The starting design is an 86-residue minibinder against the ferredoxin subunit of a non-heme iron oxygenase from Alphaproteobacteria.

Target: MQNNEWVNFCALDDIPEEGMHHIEMGEKWIVVYRLDDAVYATDNICPHAFALLSDGWLEDGVIECPLHGALFDVKNGAVLRGPADCAIRTYPVKIEQGRVFVDMAVQSA

Starting design: GGYTLANASEEELEWIREEIEKFILEQSKKMGFKVKSIVIKQWPRKGKIVQEVIVEAEEPLSYEVQLELFMKIKRRERELLDILAQ

The two are predicted to dock like this:
Amino acid sequence: MQNNEWVNFCALDDIPEEGMHHIEMGEKWIVVYRLDDAVYATDNICPHAFALLSDGWLEDGVIECPLHGALFDVKNGAVLRGPADCAIRTYPVKIEQGRVFVDMAVQSA
Amino acid sequence: GGYTLANASEEELEWIREEIEKFILEQSKKMGFKVKSIVIKQWPRKGKIVQEVIVEAEEPLSYEVQLELFMKIKRRERELLDILAQ
Repeated sequence: MQNNEWVNFCALDDIPEEGMHHIEMGEKWIVVYRLDDAVYATDNICPHAFALLSDGWLEDGVIECPLHGALFDVKNGAVLRGPADCAIRTYPVKIEQGRVFVDMAVQSA
Repeated sequence: GGYTLANASEEELEWIREEIEKFILEQSKKMGFKVKSIVIKQWPRKGKIVQEVIVEAEEPLSYEVQLELFMKIKRRERELLDILAQ
């Protein structure tokens, strides 16, 4: 059975529309993305190379890594364009009373 | 919003490179590894200056040590940018 670890990440208003917000939670660096009325969450470190996705560019639900231009779908973490060859980990998100919660529970395949 | 390297002069960019290099050497002593080379690249891209830091150690570093170093470098980078923005 998977246990949820919902963390109160930020206010929804902390995330610019079509923008990003990131937090360092110990050794976990997480970024959230706001797309209209939805929020998505992924690891903030690009899986291809040591770089922060939050330093890159978000357009139409696609995040571009600032270092070598890898593209990922923020909704599901899929690689849309190399040089990256593996997906980014995503995290469940819920919005309650104007707050963004991220489920930090570890999930196994 | 926010500050980026895009507003930095070449002198400020050189200062950032020097400070990051010093910082890496300091951290290598604390973390217990010897540095073979440090290469810091800076180039303009989409309205920002992108910085790539390549550290070669005398002996291969574990992923965990590489990640810890990366995180420390990113925090130091933000500190330096805050100084330039004053």

The binder's second helix lies across target W29, I45, F50, A51 and L52, with salt bridges to target E24 and D55. Its first two strands and their connecting loop meet the target around W57, E64, P66 and L67. All structures and binding outcomes here come from computational prediction, and none is measured experimentally. Each trial mutates the reference, the best design so far.

## Trial 1

Problem: What follows from R to K at position 45, in the first strand, and K to I at loop position 46?

Solution: The ranking is essentially unchanged, and the reference stays. Both positions lose their salt bridges to target E64 but still pack on target W57. A new backbone hydrogen bond from I46 to that tryptophan may compensate.

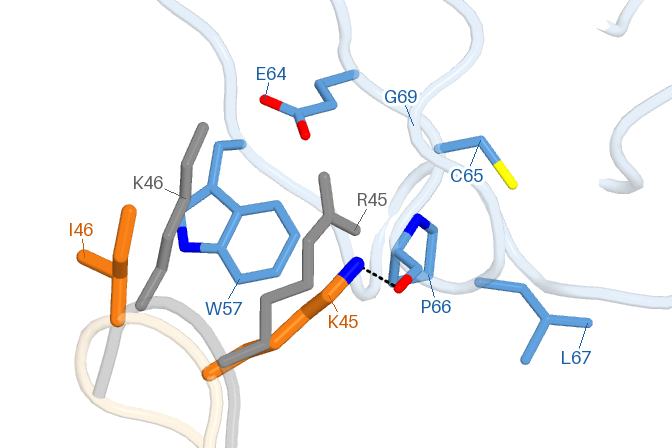
R45K and K46I near target W57, E64 and P66, with old side chains gray, new ones orange and target residues blue. The close-ups each come from a single predicted structure, whose polar contacts are dashed; only those that persist from model to model count as bonds in the text.

## Trial 2

Problem: How does K to Y at position 48, in the second strand, fare?

Solution: It underperforms in silico. The lysine hydrogen-bonds to the backbone of target D55 and G56 and packs on W57, whereas tyrosine only grazes W57. A flexible amine probably suits this backbone better than a rigid ring. Binder R78 also loses its salt bridge to target E24.

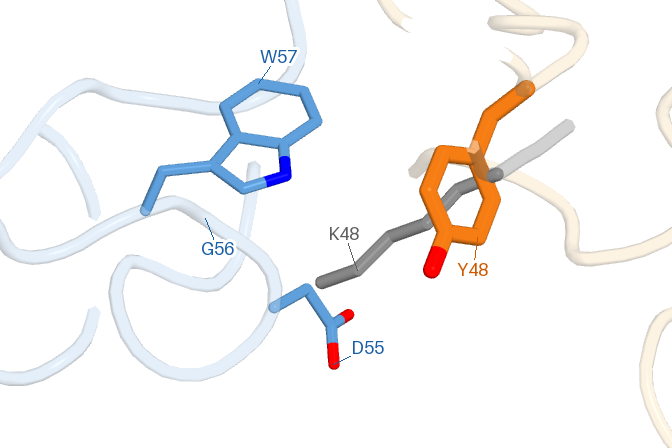
K48Y beside target D55, G56 and W57.

## Trial 3

Problem: In the second helix, what do Y to K at position 63 and F to L at position 70 do?

Solution: Predicted affinity decreases. K63 leaves target F50, where the tyrosine rests. F70 spans target I45, F50, A51 and L52, but leucine reaches only F50. Poorer coverage of this hydrophobic patch is a likely cause, though either mutation could contribute.

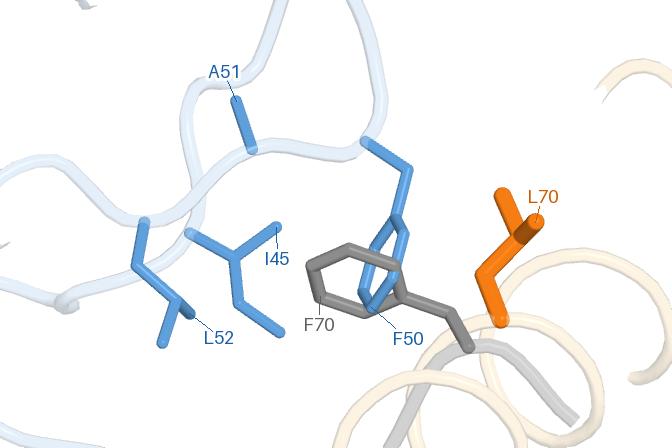
F70L with target I45, F50, A51 and L52.

## Trial 4

Problem: What comes of K to T at position 46, E to T at strand position 52 and R to E at helix position 75?

Solution: The design ranks lower. T46 gives up target W57 and E64, while T52 still packs on target L67. E75 loses the arginine's packing on target W29 and salt bridge to E24, an acid that may now repel it.

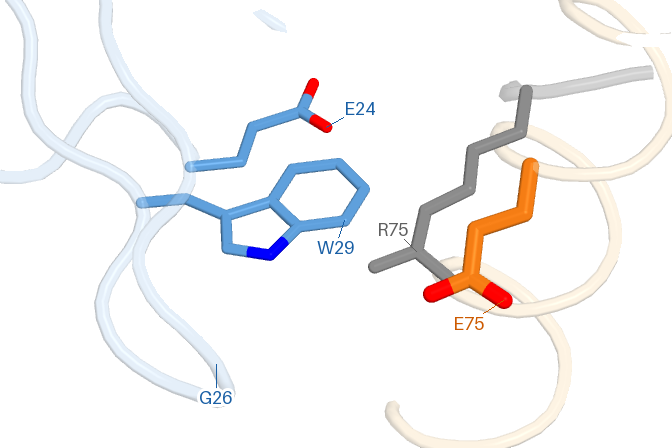
R75E near target E24 and W29.

## Trial 5

Problem: How does the helix respond to F to S at position 70 and M to L at position 71?

Solution: The design ranks far lower. No reliable binding pose emerges, so new contacts cannot be read. In the reference, M71 rests on target E27 and W29, and F70 covers the hydrophobic patch. Small, polar serine is the likelier culprit, but it is not tested alone.

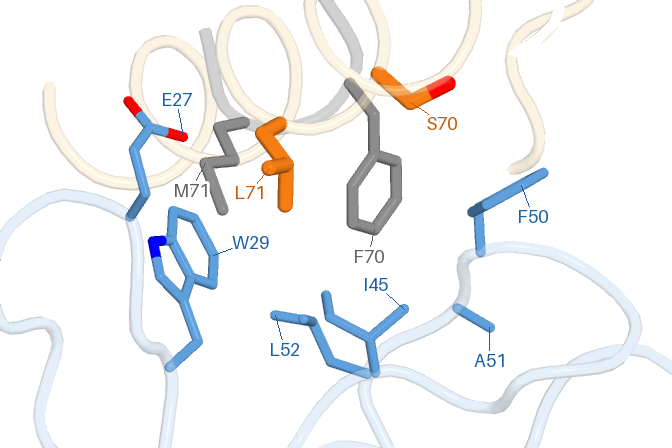
F70S and M71L with target E27, W29, I45, F50 and L52.

## Trial 6

Problem: What is the effect of K to D at position 46, Y to H at position 63 and F to M at position 70?

Solution: These mutations are predicted to destabilize the complex. D46 hydrogen-bonds to target W57 but cannot form a salt bridge with E64, and H63 makes no lasting contact. Like leucine, M70 retains only target F50, suggesting that hydrophobicity alone cannot replace the broad ring.

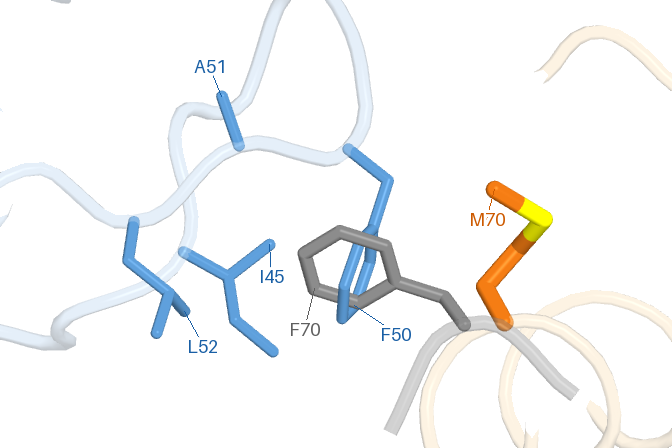
F70M with target I45, F50, A51 and L52.

## Trial 7

Problem: How does E to T at position 52 perform alone?

Solution: It outperforms the reference in silico and replaces it. Threonine only brushes target L67, on which the glutamate packs, while binder K48 gains packing on target D55. Threonine's preference for strands may help, but the contacts offer no clear explanation.

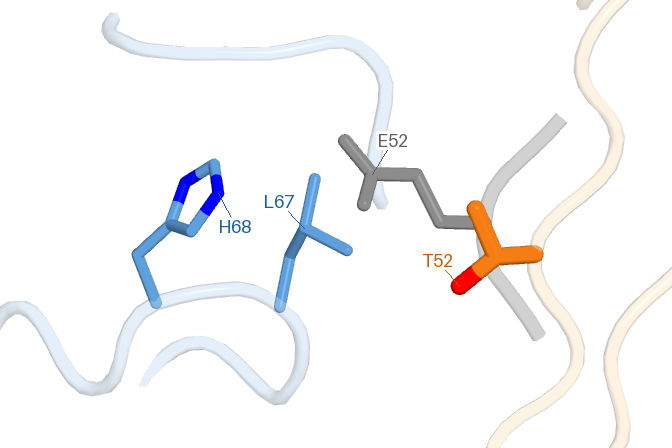
E52T beside target L67 and H68.

## Trial 8

Problem: What happens with L to E at position 67 and R to K at position 75, both in the helix?

Solution: Predicted affinity falls. E67 still touches target F50, and K75 keeps the salt bridge to target E24 and the packing on W29, though it no longer packs on E24. With so little changed, the cost may lie in placing a carboxylate against a nonpolar ring.

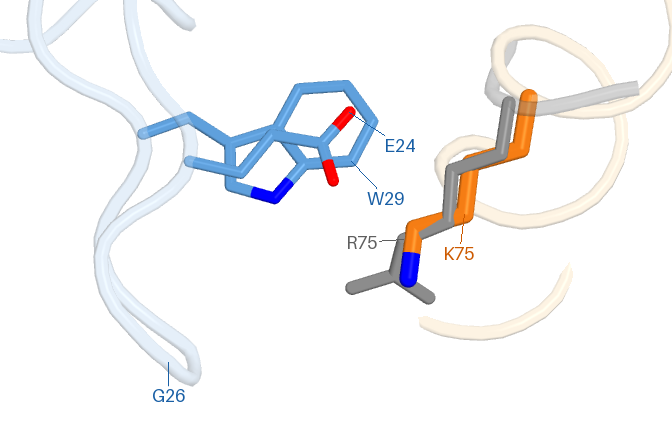
R75K near target E24 and W29.

## Trial 9

Problem: Where do Y to R at loop position 3 and T to E at position 52 leave the design?

Solution: It ranks higher and becomes the reference. E52 packs on target L67 again. The design now differs from the start only at position 3, so arginine accounts for the gain over the start. Neither residue there steadily touches the target, leaving the reason unclear.

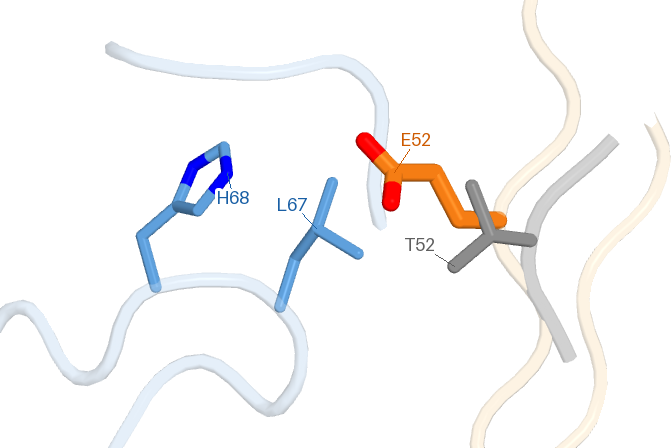
T52E beside target L67 and H68.

## Trial 10

Problem: What results from R to K at position 45, Q to E at helix position 66 and M to K at position 71?

Solution: Predicted affinity increases, and all three mutations carry forward. K71 keeps methionine's packing on target W29 and I45 while adding a salt bridge to E27 and a hydrogen bond to its backbone. K45 loses the bridge to target E64, E66 stays on target F50, and binder V50 gains contact with target W57. Lysine's nonpolar stem and charged tip plausibly suit position 71, although no variant separates the effects.

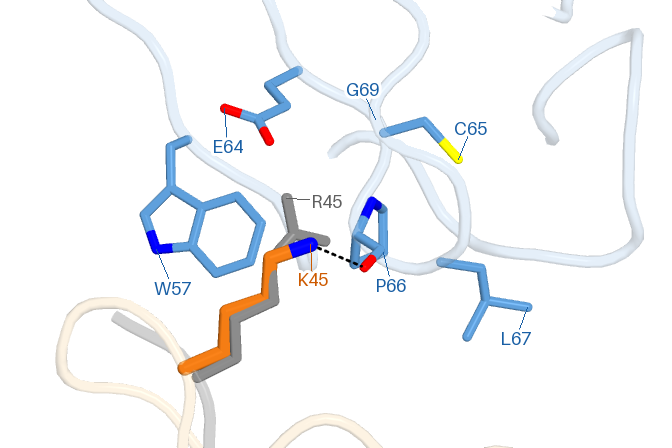
R45K near target W57, E64 and P66.

## Trial 11

Problem: How do K to N at position 48 and L to R at position 67 compare with the reference?

Solution: The pair underperforms in silico. The shorter N48 still hydrogen-bonds to the backbone of target D55 but loses G56 and W57. R67 keeps target F50 and loses I45. Binder R78 regains its bridge to target E24, apparently too little to compensate.

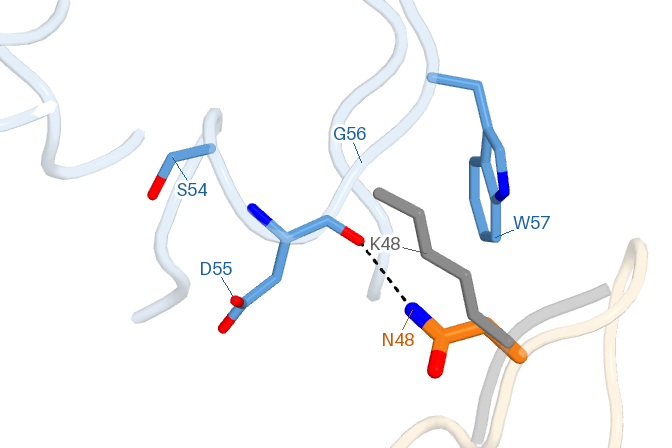
K48N beside target D55, G56 and W57.

## Trial 12

Problem: What follows from K to L at position 45, K to R at position 46 and V to A at strand position 50?

Solution: Predicted affinity drops sharply. R46 preserves the lysine's contacts, which points toward the other mutations. L45 cannot donate a side-chain hydrogen bond to the backbone of target P66. Valine packs on target W57 and P66, whereas the smaller A50 scarcely reaches P66.

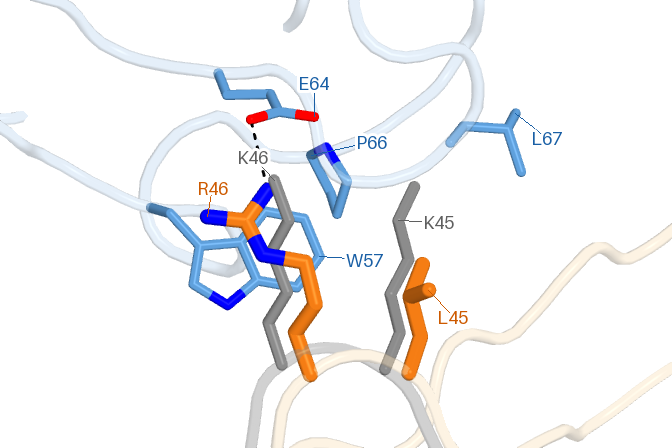
K45L and K46R near target W57, E64 and P66.

## Trial 13

Problem: What do V to E at position 50 and E to Q at position 52 do?

Solution: They are predicted to destabilize the complex greatly. E50 only skims target D55, W57 and P66, and Q52 leaves target L67. Binder K45 and K46 also lose their hydrogen bonds to the target backbone. A charge in valine's nonpolar site may unsettle the whole hairpin.

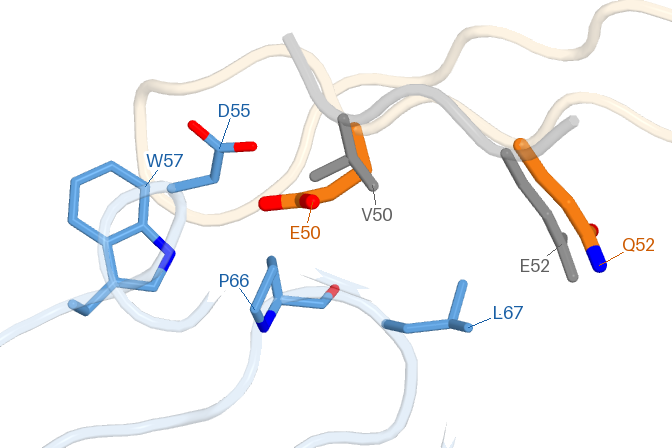
V50E and E52Q with target D55, W57, P66 and L67.

## Trial 14

Problem: How does the design fare with E to D at position 52, E to K at position 66 and K to F at helix position 74?

Solution: It ranks much lower. F74 packs on target W29, F50, A51 and L52 but sacrifices the salt bridge to D55. K66 leaves target F50, and D52 gains a hydrogen bond to target H68. The binder shifts, and its K45 loses target W57 and P66. The new contacts seem not to repay the disturbed fit.

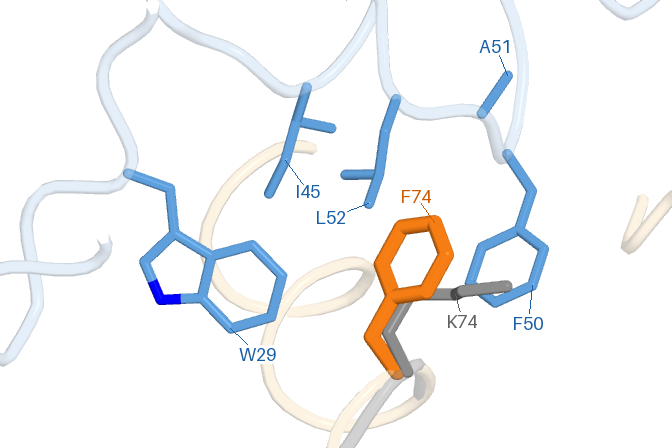
K74F with target W29, F50, A51 and L52, the old binder overlaid on the new pose.

## Trial 15

Problem: What does Y to H at position 63 do alone?

Solution: Predicted affinity holds about level, and the reference stays. Histidine packs on target F50 as tyrosine does, so a smaller ring appears sufficient. This suggests that the other mutations matter more in trial 6, though the background differs.

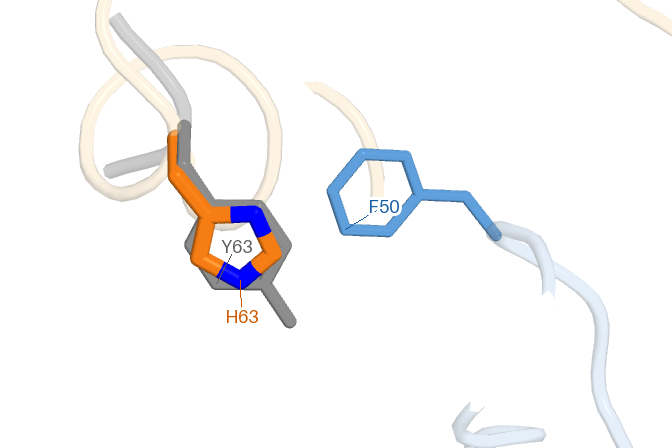
Y63H beside target F50.

## Trial 16

Problem: What comes of K to N at position 46 and E to Y at position 52?

Solution: The design underperforms badly in silico. N46 holds target W57 but loses the bridge to E64, and Y52 still packs on target L67. Binder K45 and V50 both lose target P66. Trial 1 tolerates losing that bridge, so the bulky tyrosine may be displacing the strands.

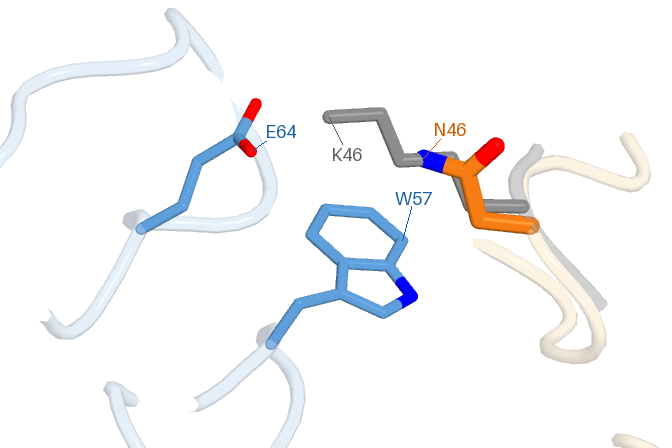
K46N near target W57 and E64.

## What the target wants

The best design comes from trial 10. It carries Y3R, R45K, Q66E and M71K and ranks far above the start, with a confidently predicted interface.

Final design: GGRTLANASEEELEWIREEIEKFILEQSKKMGFKVKSIVIKQWPKKGKIVQEVIVEAEEPLSYEVELELFKKIKRRERELLDILAQ

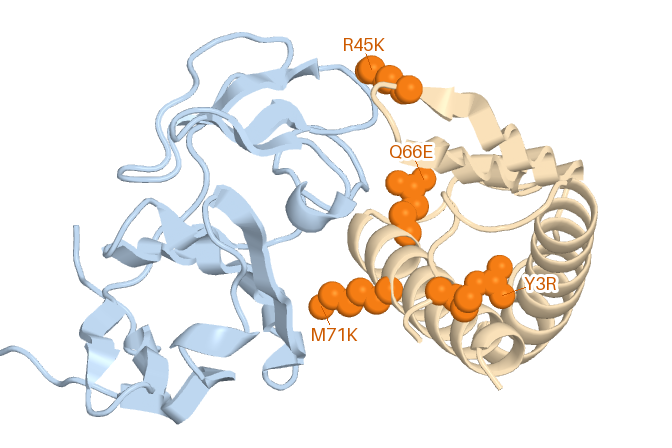
The final complex, with the target pale blue, the binder pale orange and side chains that differ from the start as orange spheres.

On the helix, the predictions favor phenylalanine at binder position 70, leucine at 67 and a ring at 63, all against the hydrophobic patch around target F50. Long, positive side chains at 71, 74 and 75 lie on target W29 and pair with E27, D55 and E24, respectively.

On the hairpin, they favor lysine at 48 and lysine or arginine at 45 to hydrogen-bond to the target backbone, a residue at 46 that packs on target W57, and valine at 50 against target W57 and P66. Position 52 accepts glutamate or threonine, and arginine at 3 helps without direct contact.

They disfavor replacing lysine at 48 and, on the evidence of combined mutations, shrinking position 70, putting charge at 50 or 67, shrinking 50, enlarging 52, or removing the positive charge at 74 or 75.